User: An arginine on a loop of my target sits beside a hydrophobic strand. The target is the N-acetyltransferase domain of mitochondrial amino-acid acetyltransferase from Eremothecium gossypii, and the binder is an 83-residue minibinder.

Target: AGSAQLPAHKRVNLTKLKGIIEHSFDRNLDMSHYLKRINGKIASIIVIGDYEGIAILTYEGPEKRPFAYLDKFAVLPHLRGSLCISDVIFNLMFKKFGDELVWRSRRENVVNNWYFQRSVGVLDLSIDIGHGPKKDNIFKLFYYGGKKGTQFYDFDRLREYITYVRD

Starting binder: GYIVEYKGVRFTVREENQIPISPPTLLAAMFIGRNPEEERELFRRMMKRYSKQDLRDALEIAREDGILSEETIRELERELEAQ

The predicted pose of the binder on its target:
Amino acid sequence: AGSAQLPAHKRVNLTKLKGIIEHSFDRNLDMSHYLKRINGKIASIIVIGDYEGIAILTYEGPEKRPFAYLDKFAVLPHLRGSLCISDVIFNLMFKKFGDELVWRSRRENVVNNWYFQRSVGVLDLSIDIGHGPKKDNIFKLFYYGGKKGTQFYDFDRLREYITYVRD
Amino acid sequence: GYIVEYKGVRFTVREENQIPISPPTLLAAMFIGRNPEEERELFRRMMKRYSKQDLRDALEIAREDGILSEETIRELERELEAQ
């Protein structure tokens, strides 16, 4: 009986996961280092079909009150035009993590309008939160909260989002 | 997994919730991107530090995920069991 610690049918395929991430971001991913960095804080790994789309969600922020963060979101390039896989992934994420979900994207990303339409709060991660601006930061932060985004009006919580995901 | 239907199209969905990544999975990931000589050298270092059962499990994951060839896996299993 005693084989792998995780049943094979529940475990993500490491080669396929690396593949869709690298194909979508057009750069190499050191899978071993990546897994070690997110180990212990994985909230969910969502896989659509035969790795046509994926999402990796982690818990970030202070240990006492972490928030859900979309760390990796990838859809095969030839499937992005339909937006169906992206919609399925976001619908699933909002259903499970919609109380408080944060993600980021490069300021110039063409997908940002699509993200904006699905968010209840957006800010530029270069903003000054009391220690001067981070002018070299190239990301926007997006927020979704099903309780009308009450956390997005909590300045202390907003500062926590920026602090933990600006890096 | 389960099925989600969206706009008339069916999608198979799998979710792996907040599960700590097992040590054998982390070990298997270390082989990704290496040539056969590097794989062998790495495994021999692993044999000095990790249990036989963790290494057996890592080789099985490497087989399942296509990280190592069947030929390499059989070679490494023989070395492991000869210890």

How do they meet?

Advisor: The binder's second strand pairs with target Ile45 through Gly49, while binder Glu64 and Asp65 form salt bridges with that arginine, Arg11. All structures and binding effects here are computed predictions, not measurements.

User: In the binder, swap glutamate 16 to tyrosine and glutamine 18 to isoleucine. Glu16 pairs backbones with target Ile45; Gln18 grazes target Ile42. How does the interaction change?

Advisor: It is predicted to strengthen, making this the working design. Tyr16 keeps the pairing and lies against target Arg11, Val12, Ile45 and Val47, while Ile18 meets Ile42 and Ile45. Together they probably bury more hydrophobic surface.

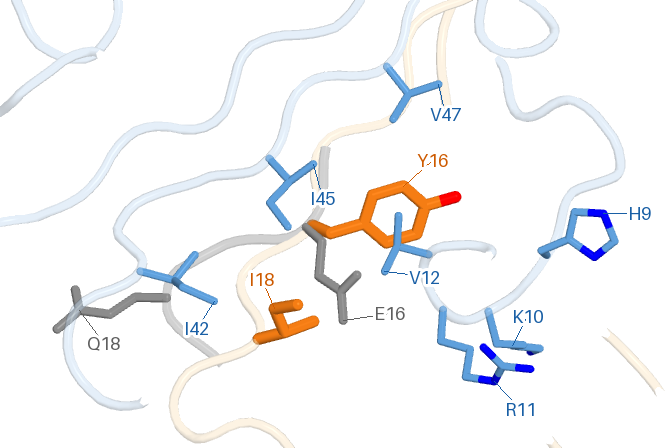
Glutamate 16 to tyrosine and glutamine 18 to isoleucine, old side chains gray and new orange, with target residues including Arg11, Val12, Ile42 and Ile45 blue. These views use one predicted model apiece and draw its polar contacts as dashes; the description keeps to bonds found in a majority of the models.

User: Does isoleucine 19 to valine with aspartate 65 to leucine at least match that? Ile19 touches target Gly40 and Ile42; Asp65 bridges to Arg11, touches Asn13 and hydrogen-bonds with Leu14 and Thr15.

Advisor: No, its predicted binding falls short. Val19 touches target Ala8, Ile42 and Ile45, and Leu65 touches His9 and Leu14. Binder Glu64 also loses its bridge, so leaving Arg11 without acidic partners may be the cost.

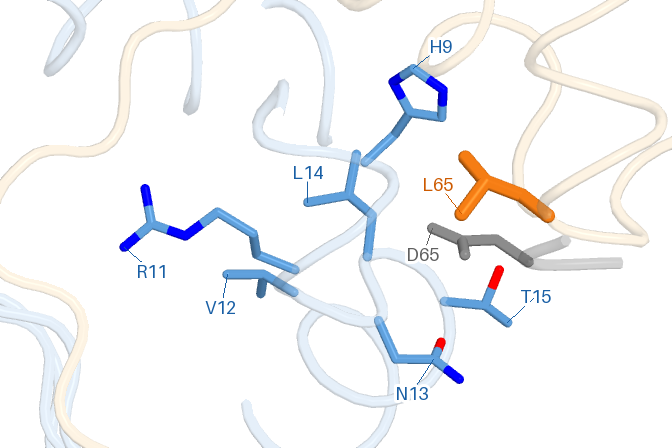
Aspartate 65 to leucine, with target His9, Arg11 and Leu14.

User: What about tyrosine 16 to glutamine with isoleucine 21 to leucine? Tyr16 covers the patch around target Val12; Ile21 contacts target Leu35, Asn39 and Ile42.

Advisor: Decline, and a steep one in the prediction. Leu21 retains the same partners, whereas Gln16 keeps only Val12 and the backbone pairing. Losing the ring is the likelier cause, though neither swap is isolated.

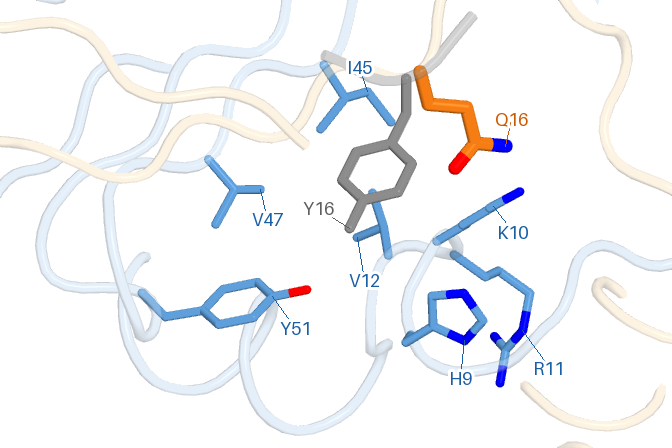
Tyrosine 16 to glutamine, with target Arg11, Val12, Ile45 and Val47.

User: Keep or cut methionine 30 to glutamate? Met30 only brushes target Ser32 and Lys36.

Advisor: Keep; predicted binding improves, and Glu30 joins the working design. It hydrogen-bonds to Ser32 and forms a salt bridge with Lys36, so it seems to suit this polar spot better than methionine.

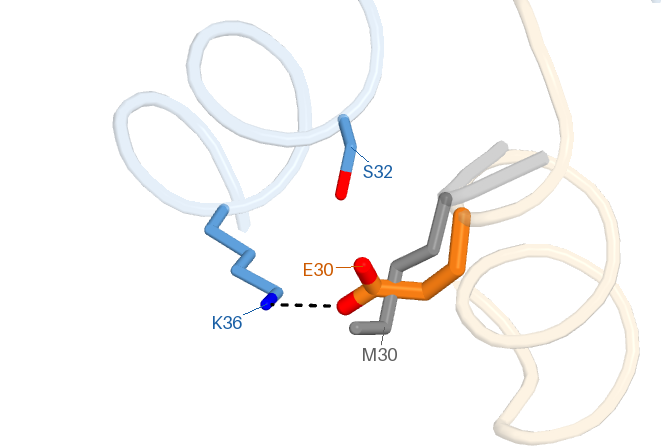
Methionine 30 to glutamate, with target Ser32 and Lys36.

User: How do tyrosine 6 to threonine and valine 13 to leucine alter the interaction? Tyr6 rests on target Cys84 and Val88 and hydrogen-bonds to Asp87; Val13 contacts target Ile48 and Leu92.

Advisor: The modelled interaction weakens. Leu13 adds target Ile46, but Thr6 reaches only Cys84. Threonine is probably too short to span that helix, although leucine may share the blame.

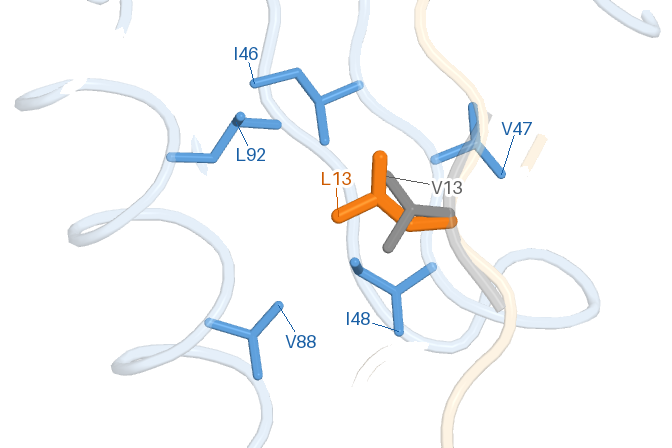
Valine 13 to leucine, with target Ile46, Ile48 and Leu92.

User: Binder Ile61, in the third helix, leans on target Arg11. Does isoleucine 61 to glutamate hold up against the working design?

Advisor: No, it is predicted to fall far short. Glu61 forms a salt bridge with Arg11, but binder Asp65 loses its own, plus a hydrogen bond to target Asn13. The added acid may compete with an existing arrangement.

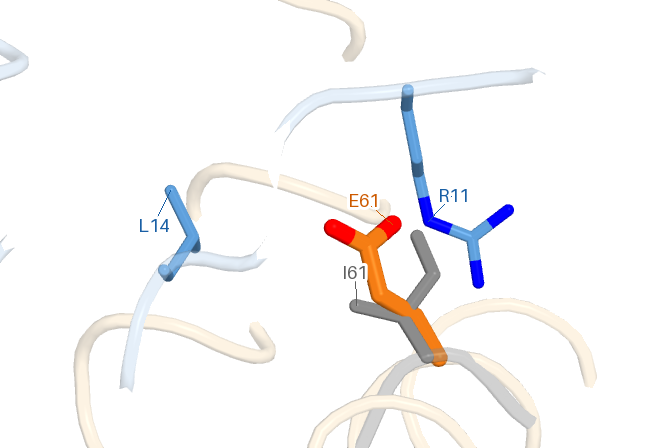
Isoleucine 61 to glutamate, with target Arg11 and Leu14.

User: Give me a brief verdict on asparagine 17 to threonine with glutamate 30 to proline. Asn17 hydrogen-bonds to target Ser44; Glu30 holds Ser32 and Lys36.

Advisor: A predicted decline. Thr17 merely skims target Ala43 and Lys96, and Pro30 rests on Ser32. Lost polar bonds or proline straining the binder's first helix could be responsible.

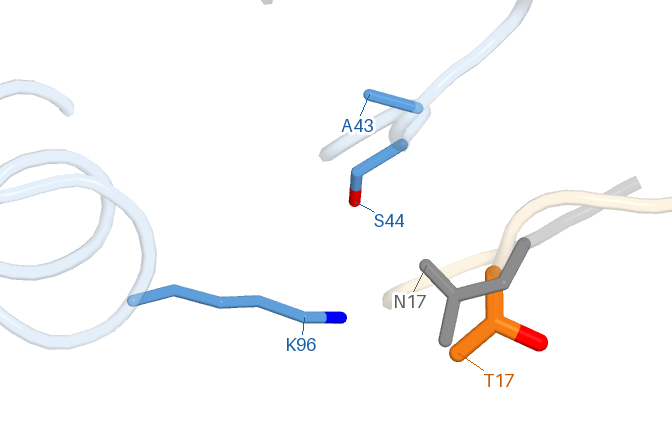
Asparagine 17 to threonine, with target Ala43, Ser44 and Lys96.

User: What is your call on glutamate 15 to methionine with alanine 29 to lysine? Glu15 forms a salt bridge with target Lys96; Ala29 sits against target Ser32.

Advisor: Cut; computed binding worsens sharply. The binder cannot be placed reliably, so there are no new contacts to explain why.

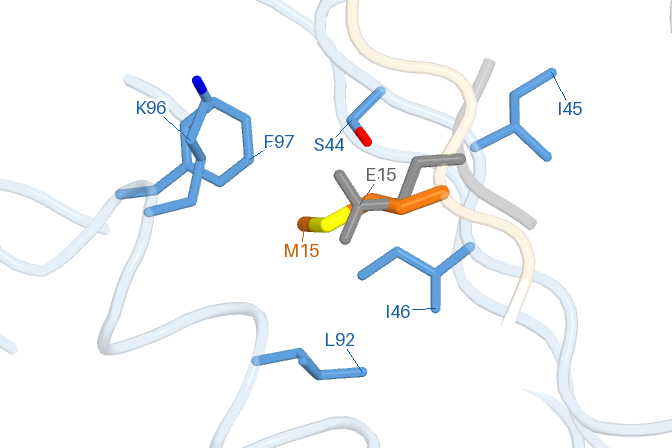
Glutamate 15 to methionine, with target Ile46, Leu92 and Lys96.

User: What happens with valine 9 to arginine and isoleucine 32 to phenylalanine? Val9 has no lasting target contact; Ile32 touches target Lys18 and Met31.

Advisor: The predicted interaction is enhanced, and both swaps enter the working design. Arg9 reaches target Cys84, while Phe32 keeps the old partners and adds Leu14 and Thr15. The ring plausibly fills that helical surface better, but either swap could contribute.

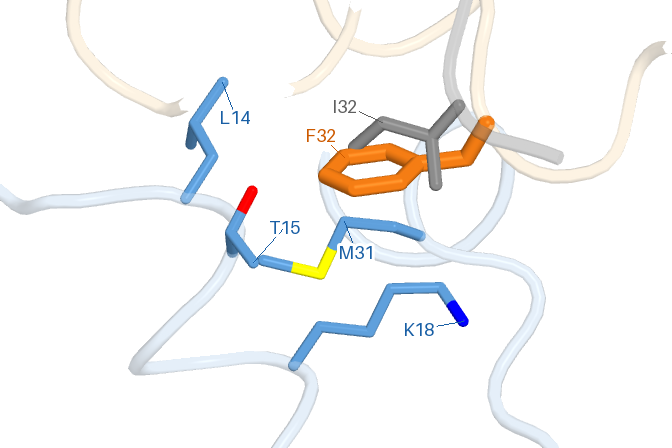
Isoleucine 32 to phenylalanine, with target Leu14, Thr15, Lys18 and Met31.

User: Does isoleucine 3 to asparagine with asparagine 17 to aspartate clear that bar? Ile3 has no regular target partner; Asn17 now only grazes target Ala43, Ser44 and Lys96.

Advisor: It roughly matches in predicted binding, so the working design stays. Asn3 remains unengaged, while Asp17 hydrogen-bonds to Ser44 and pairs with Lys96. Shedding water from those charges may offset the gain.

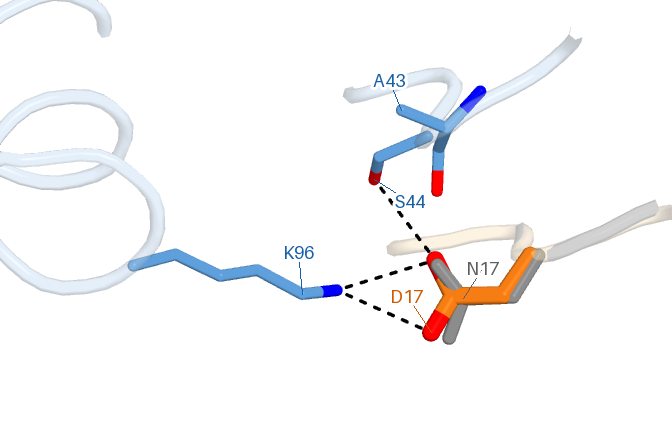
Asparagine 17 to aspartate, with target Ala43, Ser44 and Lys96.

User: Sum up tyrosine 2 to serine with tyrosine 16 to lysine. Tyr2 brushes target Ser3 and Leu92; Tyr16 still covers Arg11, Val12, Ile45 and Val47.

Advisor: A large predicted decline. Ser2 makes no stable contact. Lys16 keeps the backbone pairing, but its side chain meets only target Lys10 and Val12. Again the missing ring is suspect, perhaps compounded by positive charge beside a basic loop.

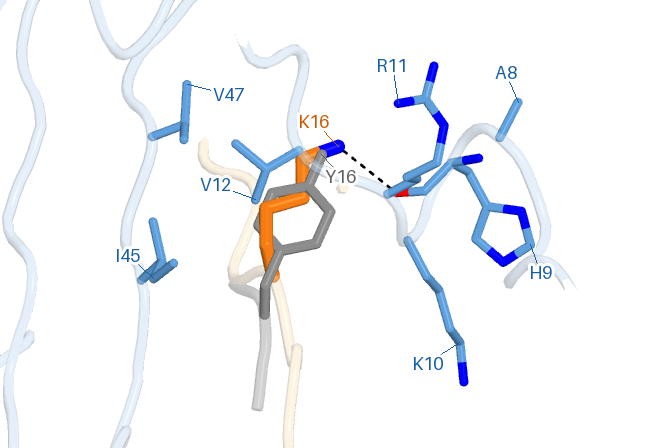
Tyrosine 16 to lysine, with target Lys10, Arg11 and Val12.

User: Would you keep aspartate 65 to leucine alone? Asp65 still engages target Arg11 and Asn13 through Thr15.

Advisor: Cut it; predicted binding is far worse. Leu65 touches Leu14 and keeps the backbone bond to Thr15, but loses the salt bridge and the hydrogen bond to Leu14's backbone. This spot apparently needs the carboxylate.

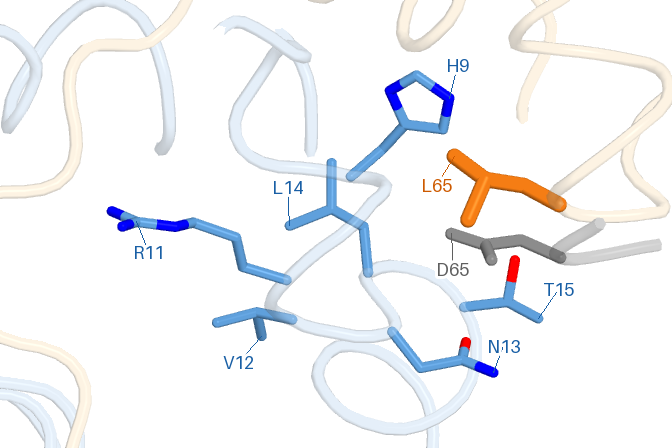
Aspartate 65 to leucine, with target Arg11, Asn13, Leu14 and Thr15.

User: Binder Gly66, in a loop, scarcely reaches target Thr15. How does glycine 66 to glutamate affect the interaction?

Advisor: It is essentially unaltered in the prediction, and the swap is dropped. Glu66 also just skims Thr15, probably facing solvent.

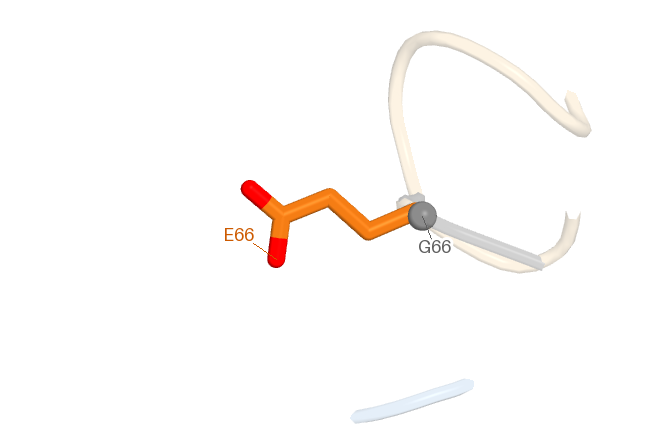
Glycine 66 to glutamate, with no target residue near enough to draw.

User: Is isoleucine 3 to threonine with glutamate 30 to glycine as good as the working design? Ile3 is unengaged; Glu30 bonds with target Ser32 and Lys36.

Advisor: Yes, predicted binding is about equal, though neither swap carries forward. Thr3 finds no partner and Gly30 hardly meets Ser32. The salt bridge thus looks dispensable, and the earlier gain may partly reflect removing methionine.

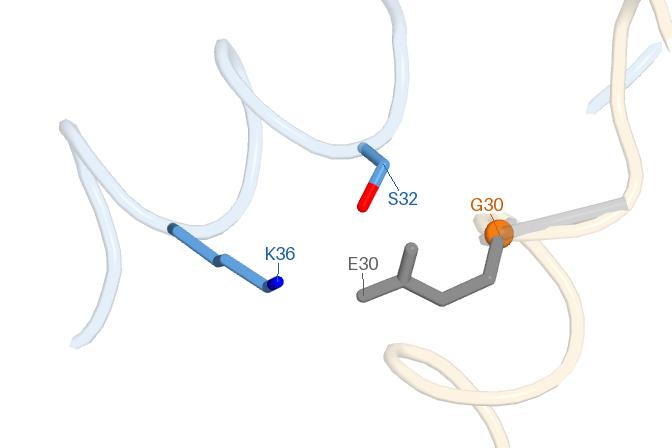
Glutamate 30 to glycine, with target Ser32 and Lys36.

User: Briefly, what is the consequence of arginine 14 to lysine with isoleucine 18 to alanine? Arg14 pairs backbones with target Val47; Ile18 now lightly touches target Val12, Ile42 and Ile45.

Advisor: Practically none is predicted, so the working design stands. Lys14 preserves the pairing, and Ala18 grazes Ile42. Bulk at position 18 seems to matter little.

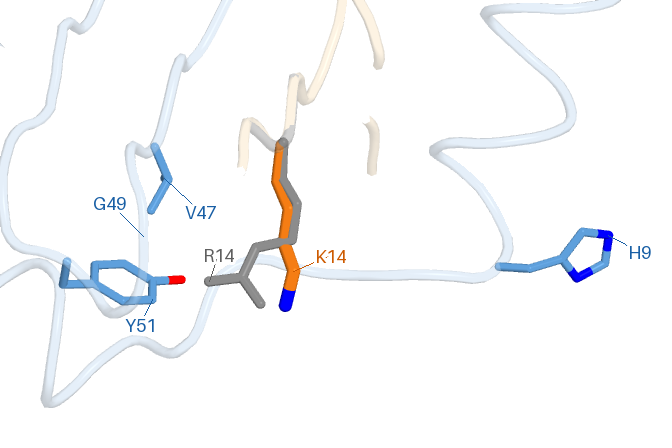
Arginine 14 to lysine, with target His9, Val47, Gly49 and Tyr51.

User: Keep, cut or indifferent on glutamate 5 to valine? Glu5, on the binder's first strand, has no consistent target contact.

Advisor: Indifferent; computed binding is flat, and Glu5 stays. Val5 is equally uninvolved, which probably explains it.

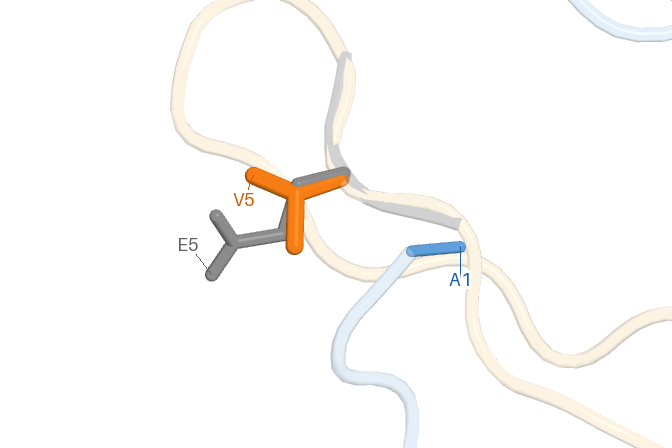
Glutamate 5 to valine, with target Ala1.

User: Which design is best overall?

Advisor: The working design, which carries Arg9, Tyr16, Ile18, Glu30 and Phe32. It is predicted to bind far better than the start, with a confidently modelled interface.

Final binder: GYIVEYKGRRFTVREYNIIPISPPTLLAAEFFGRNPEEERELFRRMMKRYSKQDLRDALEIAREDGILSEETIRELERELEAQ

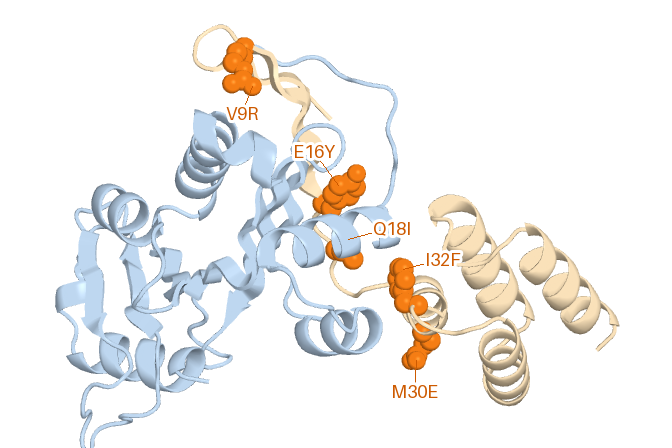
The whole final complex, target pale blue and binder pale orange, with side chains changed from the start as orange spheres.

User: What does this target want from a binder?

Advisor: The predictions favor a strand paired with target Ile45 through Gly49, with hydrophobic binder Phe11 and Val13 against target Ile48. They favor aromatic side chains at binder position 16 over target Val12 and Val47, at 6 along the helix bearing Asp87, and at 32 near Leu14 and Met31, although that evidence comes from paired swaps.

Single swaps support binder Asp65 and nonpolar Ile61 beside target Arg11, and glutamate over methionine at 30, where glycine also appears tolerated. Binder positions 3, 5, 18 and 66 seem permissive.

The predictions argue against leucine at 65 or an extra acid at 61. Less certainly, they discourage glutamine or lysine at 16, a short side chain at 6, proline at 30, and combining methionine at 15 with lysine at 29.